The nanobody covered a largely helical surface of a DUF6455 family protein from an unclassified Microvirga, where nonpolar side chains lay among arginines and glutamates. All structures and binding effects described here were computed, and none has been tested by experiment.

Target sequence, possibly a single domain of the protein: MGSGSPKEPTLRARSWPRSRWVERQASLFGRMMERVGAQPGATARERFEGGFAAACRRCLACPNATDCGRWLEGGGAGEPPSFCANAAFLNRVRASGTA

Starting nanobody: DVQLQASGGGSVQAGGSLRLSCVASQNISRFMFMGWYRQVPGSQRERVALIWDGRIEYAGSVEGRFTISRDNAKNSIYLQMNNLKPEDSAVYYCRAFGWRDYWGQGTQVTVSS

The two are predicted to dock like this:
């Protein structure tokens, strides 16, 4: 038997397939952005371009996905919840406006 | 908005190769998550390959045979499919997602024994 260790897909080993986790976390991020009114237009998207990548990375590593899901299911809206690692980023995007 | 156009499908005998292309109408560098999915009629669409933040994951059934790649200069992602098997027959869809979610229209791949 090969290495005896589990297969080693160097960037994707987890108890769930990593891409399924990625899809779930991307959905939570998109839903959070919508609920807090952080839906930037094209100009604002370009201004925060590097920030969106960092925000996605925070959601991929988020320890609060359960709290996030509960907040969203409970009808959360407006100001981002304090547990969210992206709260500061989302506040900057929503304050810069949309248009 | 963003439109994704998938192409490169066709009919091939088992053991053959195909290369799928997906061209976006706008700059794809804005999407952190991109991938290829496939669907056989009557089944759920399944993930085939996903690329994000310099990382790649394949479905176990295609690992070692398929290679996803991304070329931001050509606004394209690709799926190189080698050593094709009849069970790879499906409609293949490309996807670009993150803060928004876009799907291509699909391209048919048919592998005969």
């Amino acid at each position: 038997m090969g290495s005896g260790s589990p297969k080693e897909p160097t960037l994707r080993a987890r108890s769930w397939p990593r891409s399924r986790w990625v899809e779930r976390q991307a959905s939570l991020f998109g839903r959070m952005m919508e609920r807090v009114g952080a839906q930037p237009g094209a100009t604002a998207r370009e201004r925060f371009e590097g920030g969106f990548a960092a925000a996605c990375r925070r959601c991929l590593a988020c320890p609060n996905a359960t709290d996030c899901g509960r907040w969203l299911e409970g009808g959360g809206a407006g100001e981002p919840p304090s547990f969210c690692a992206n709260a500061a980023f989302l506040n900057r995007v929503r304050a810069s406006g949309t248009a | 908005d963003v439109q994704l156009q998938a192409s490169g499908g066709g009919s091939v005998q088992a053991g053959g190769s195909l290369r799928l292309s997906c061209v976006a109408s706008q700059n794809i560098s804005r999407f952190m998550f991109m991938g290829w999915y496939r669907q056989v009629p009557g089944s759920q669409r399944e993930r085939v390959a996903l690329i994000w933040d310099g990382r790649i994951e394949y479905a176990g059934s295609v690992e070692g045979r398929f290679t996803i790649s991304r070329d931001n200069a050509k606004n394209s992602i690709y799926l190189q499919m080698n050593n094709l098997k009849p069970e790879d027959s499906a409609v293949y869809y490309c996807r670009a997602f993150g803060w928004r979610d876009y799907w291509g229209q699909g391209t048919q791949v048919t592998v005969s024994s």

Residues are numbered sequentially along each chain, without an antibody scheme. In the starting model, all three binding loops (CDR1 to CDR3) met the target, while framework residues Y37 and R47 hydrogen-bonded to target E23 and S19, respectively. Each variant made one replacement in the best design so far and was carried forward only if it ranked higher.

## D53S in CDR2

D53S ranked lower than the starting design. The aspartate had rested against target R57 and formed a salt bridge with it. Serine cannot supply that charge, a plausible cause of the decline, although the variant could not be placed reliably on the target.

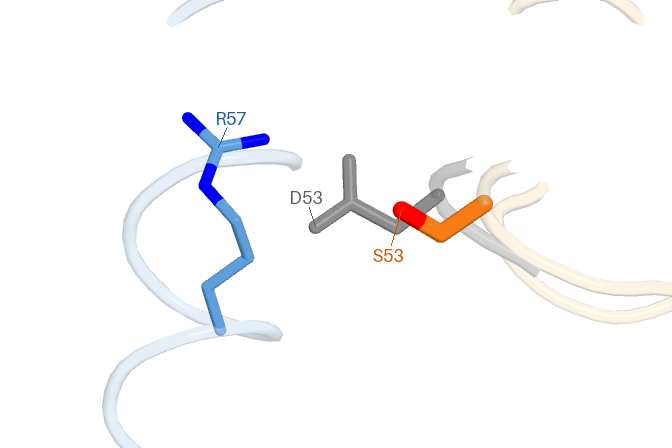
D53S is shown with the old side chain in gray, the new one in orange and target R57 in blue. Each close-up shows one of several predicted models, with close polar atoms joined by dashes; the text counts only contacts that most of the models share.

## M32Q in CDR1

The predicted effect of M32Q was negative. Methionine had lain against target A53, C56 and R57, whereas glutamine touched F29 and C56, and binder R30 gained contact with target R45. A polar amide probably suited this largely nonpolar patch less well.

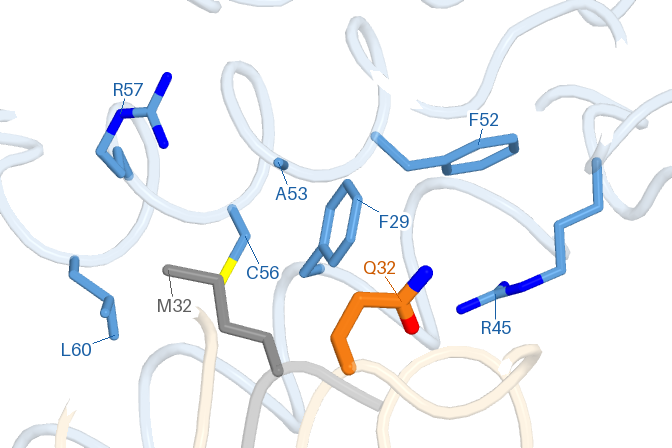
M32Q is shown among target F29, A53, C56 and R57.

## F33E in CDR1

F33E was predicted to bind worse. Phenylalanine had covered a hydrophobic cluster of target V22, A26, C56 and L60. No dependable pose emerged for the variant, but burying a carboxylate among those residues would be expected to be costly.

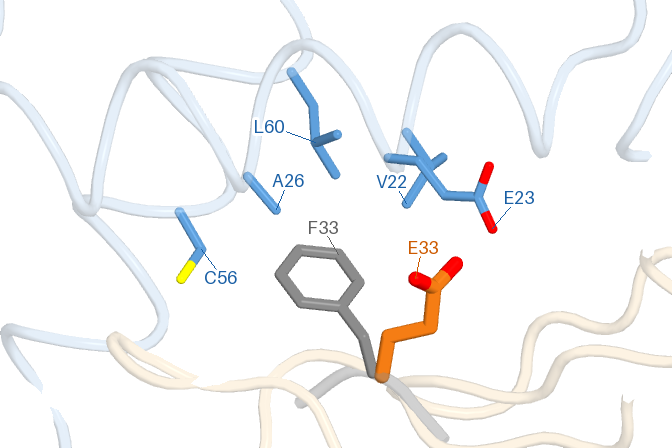
F33E is laid onto the earlier design's pose, beside target V22, E23, A26, C56 and L60.

## W99T in CDR3

W99T ranked lower. Tryptophan had reached target M33, P40 and R45, a span that the small threonine probably could not cover. The variant's pose was too uncertain to assign new contacts.

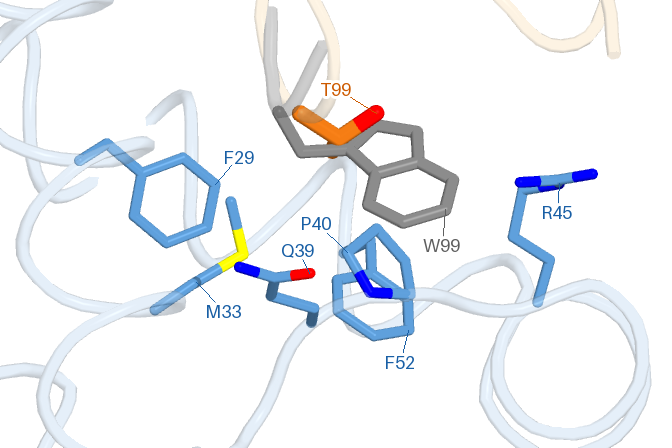
W99T is shown with target M33, P40, R45 and their neighbors.

## D53W in CDR2

D53W had a strongly negative predicted effect. It exchanged the salt-bridge partner of target R57 for a large neutral ring. Bulk may have compounded the loss of charge, though the model gave no trustworthy pose in which to check this.

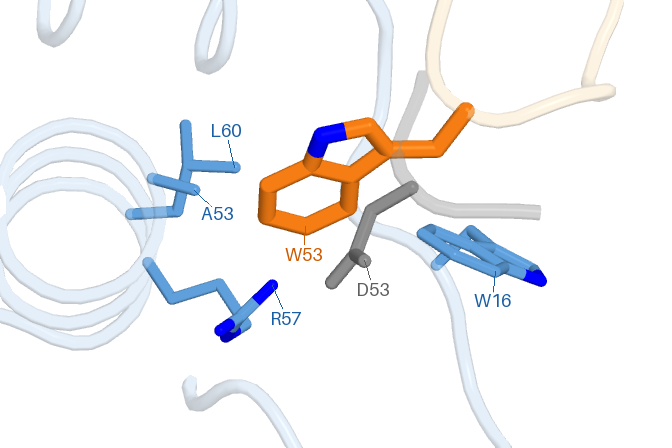
D53W is shown near target W16, A53, R57 and L60.

## E57D in CDR2

E57D ranked higher and became the best design so far. Glutamate had touched target R18 and S19 and hydrogen-bonded to the S19 backbone. Aspartate, one methylene shorter, still touched and hydrogen-bonded to S19. It may have fitted there more easily, but the contacts offered no clear explanation.

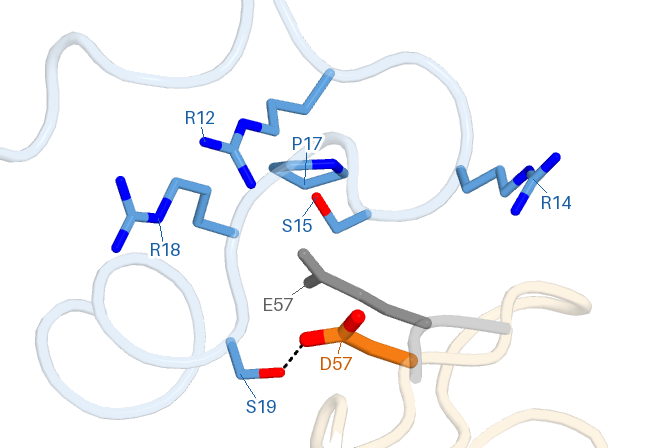
E57D is shown beside target P17, R18 and S19.

## S29A in CDR1

S29A left the ranking essentially unchanged, so serine stayed. Both side chains only grazed target E49, suggesting that the hydroxyl contributed little in this design.

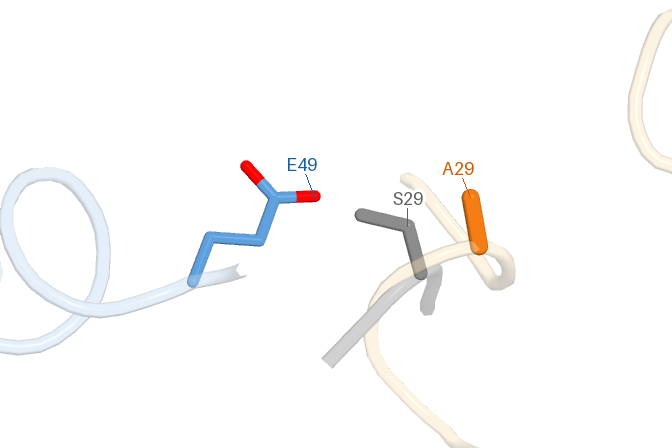
S29A is shown next to target E49.

## W52F in CDR2

W52F was predicted to bind far worse. Tryptophan had rested on target V22, whereas phenylalanine met L60 instead. An aromatic ring alone appeared insufficient, and the size or shape of the indole may have been needed to cover V22.

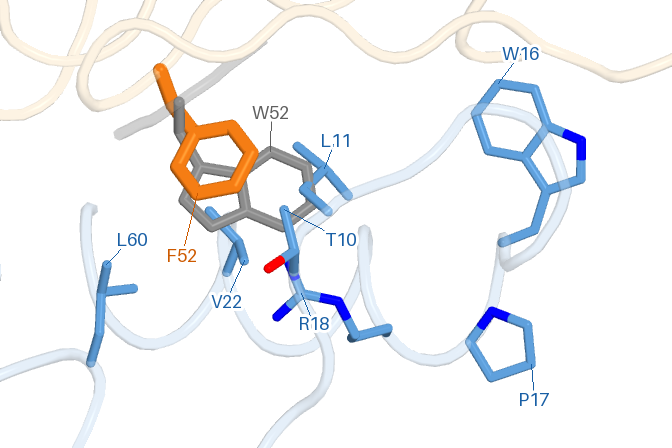
W52F is shown with target W16, R18, V22 and L60.

## D53E in CDR2

D53E ranked lower, even though glutamate preserved both the packing and the salt bridge with target R57. Elsewhere, binder M32 lost target A53, and binder R55 gained target W16. Charge was apparently only part of the requirement, and the longer side chain may have disturbed nearby packing.

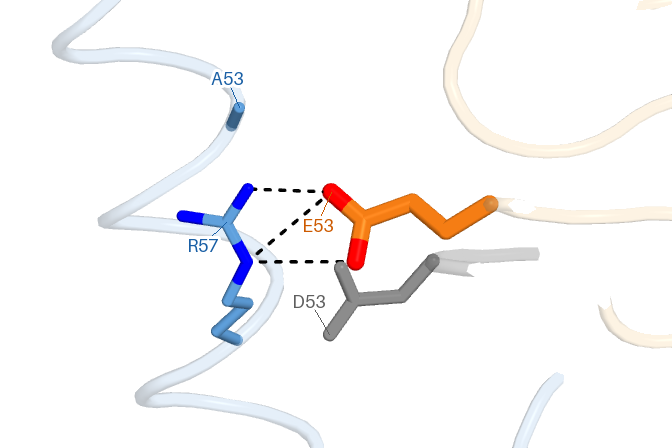
D53E is shown beside target A53 and R57.

## D53T in CDR2

The predicted effect of D53T was strongly negative. Threonine still touched target R57 but formed no salt bridge. Binder M32 also lost contact with that arginine, and packing against target E23 passed from binder R47 to L50. Mere contact with the arginine seemed a poor substitute for charge pairing.

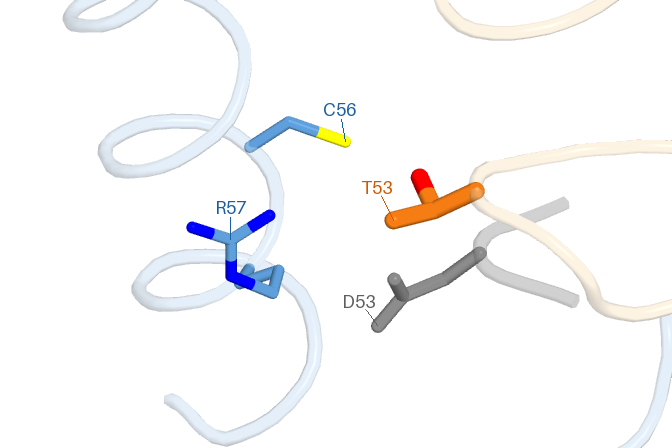
D53T is shown beside target C56 and R57.

## M32F in CDR1

M32F was predicted to bind better and was carried forward with E57D. Phenylalanine kept methionine's contacts with target A53, C56 and R57, and a hydrogen bond appeared between the backbones of binder G98 and target G30. A less flexible hydrophobic side chain may have sat more snugly on this helix.

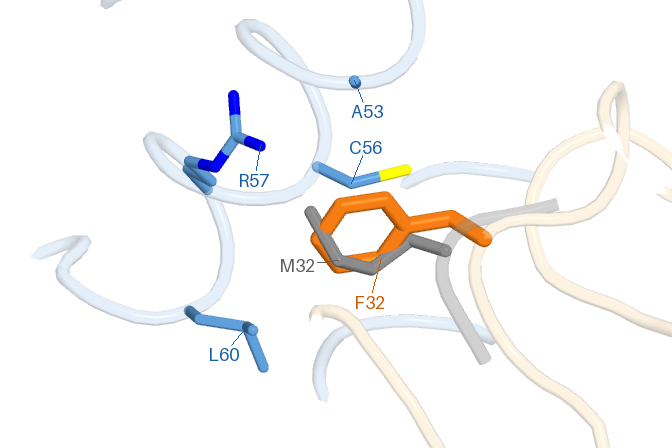
M32F is shown against target A53, C56, R57 and L60.

## F33L in CDR1

F33L ranked about level with the best design so far and was not kept. Where phenylalanine had covered target V22, A26, C56 and L60, leucine only brushed V22 and A26. Binder F32 lost target A53, and binder R30 left target R45. New contacts may have compensated, with binder W52 reaching target S19 and binder F97 reaching target G30 and F52.

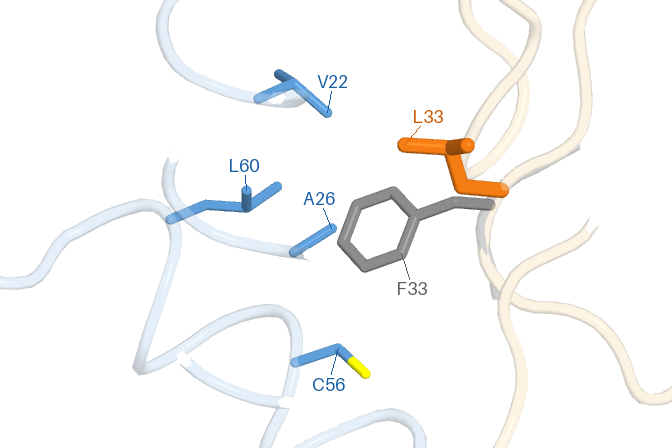
F33L is shown among target V22, A26, C56 and L60.

## W99F in CDR3

The predicted effect of W99F was neutral, and tryptophan was retained. Phenylalanine kept target M33 and P40 while exchanging R45 and F52 for Q39. Together with the threonine result, this suggested that the site needed a sizable nonpolar group and could accept either ring.

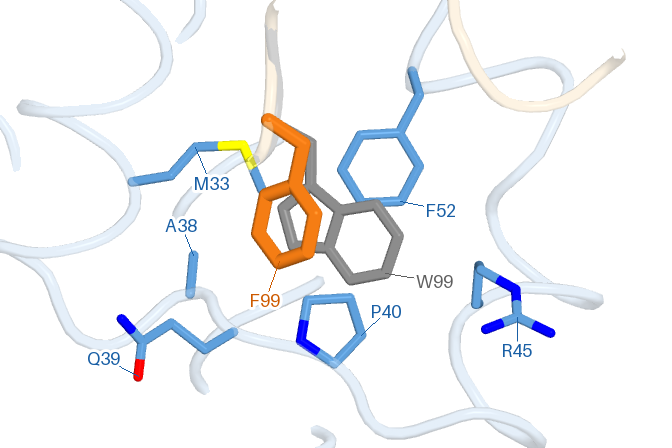
W99F is shown with target M33, Q39, P40, R45 and F52.

## R30L in CDR1

R30L ranked higher and joined E57D and M32F in the best design so far. The arginine had paired with target E46 in the starting model, but by this stage it lay against the like-charged target R45. Leucine nestled against target R45, E49 and F52. Relief of repulsion and added nonpolar contact probably outweighed the loss of the backbone hydrogen bond between binder G98 and target G30.

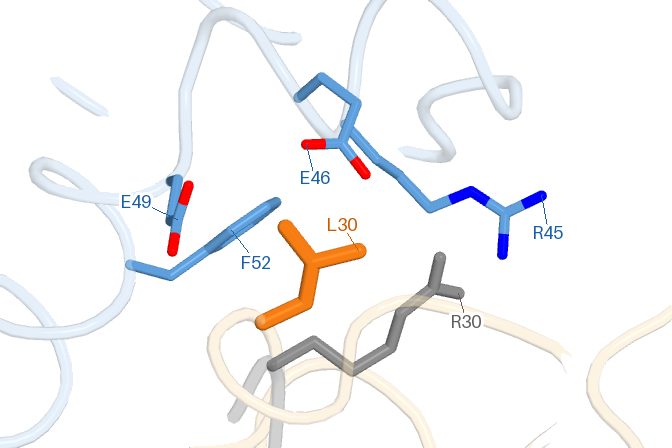
R30L is shown among target R45, E46, E49 and F52.

## G98S in CDR3

G98S had a negative predicted effect. Glycine had lightly touched target A26, F29 and G30, and serine skimmed only F29 and G30. Binder F33 meanwhile lost target C56 and L60 and met E23. Even a small side chain may have altered the loop enough to disturb neighboring hydrophobic packing.

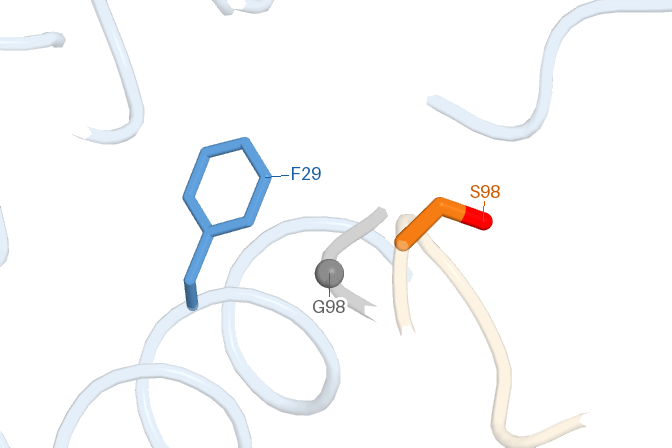
G98S is shown next to target F29.

## D57R in CDR2

D57R was predicted to bind about equally well, and aspartate remained. In the best design so far, aspartate had formed a salt bridge with target R18 as well as its hydrogen bond to S19. The new arginine instead lay along R18 and hydrogen-bonded to the backbone of target P17. Binder W99 gained target P40, while binder D1 lost its salt bridge to target R45 and binder L30 lost target F52. Tolerance of this reversal implied that negative charge was not essential here.

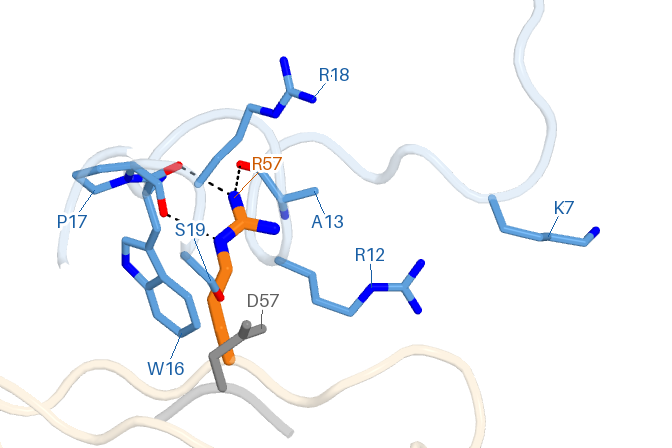
D57R is shown near target W16, P17, R18 and S19.

## F32L in CDR1

F32L made little difference to the ranking and was not adopted. Leucine met target A53, C56 and R57, just as phenylalanine had. Binder N27 gained a hydrogen bond to target E49, and binder F97 and W99 reached target V22 and F29, respectively. Hydrophobic fit therefore seemed to matter more than aromaticity.

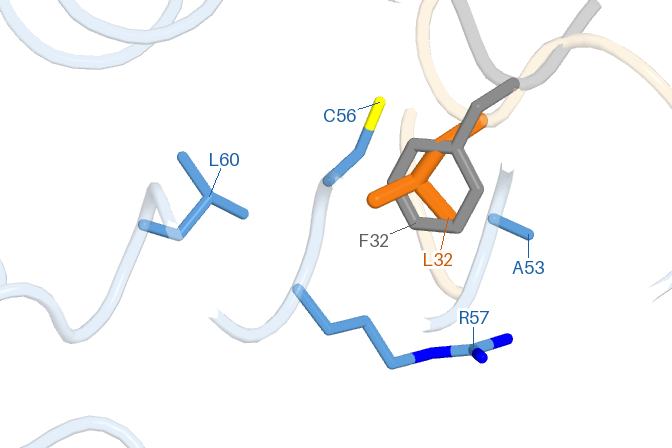
F32L is shown against target A53, C56, R57 and L60.

## D53Y in CDR2

D53Y ranked far lower. The salt bridge to target R57 disappeared, tyrosine settled on target A53 and C56, and the nanobody shifted. Binder W52 and W99 gained target L60 and P40, but binder D1, S29 and L30 lost their respective links to target R45, E49 and F52. The bulky neutral ring appeared both to remove an anchor and to displace the rest of the interface.

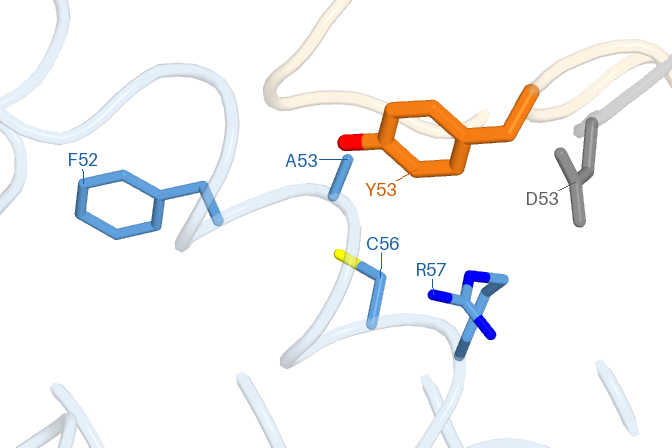
D53Y is shown with target F52, A53, C56 and R57.

## The resulting interface

The best design overall combined R30L, M32F and E57D. It ranked far higher than the starting nanobody, and its interface was predicted with confidence.

Final sequence: DVQLQASGGGSVQAGGSLRLSCVASQNISLFFFMGWYRQVPGSQRERVALIWDGRIDYAGSVEGRFTISRDNAKNSIYLQMNNLKPEDSAVYYCRAFGWRDYWGQGTQVTVSS

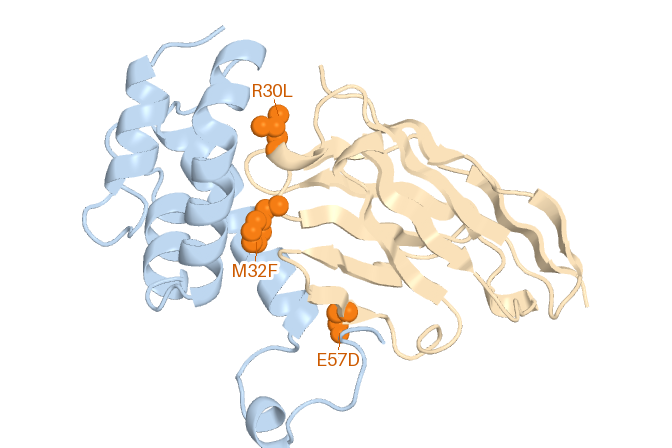
The final complex is shown with the target in pale blue, the binder in pale orange and the side chains that differ from the start as orange spheres.

The predictions favored a hydrophobic center supported by specific polar contacts. In CDR1, they preferred leucine at position 30 against target R45, E49 and F52, and phenylalanine or leucine at position 32 against target A53, C56 and R57. Binder position 33 accepted phenylalanine or leucine near target V22 and A26, and position 99 accepted tryptophan or phenylalanine against target M33.

In CDR2, the predictions favored tryptophan at position 52 over target V22 and aspartate at position 53 opposite target R57, where every alternative tried ranked lower. Binder position 57, beside target R18 and S19, did better with aspartate than glutamate and about equally well with arginine. Binder Y37, R47 and R95 supplied polar partners for target E23, although their importance was not tested.

Against this surface, the predictions argued for avoiding polar or charged replacements at binder positions 32, 33 and 99, a positive charge at 30, a smaller ring at 52, serine in place of glycine at 98, and any loss of charge or added length at 53.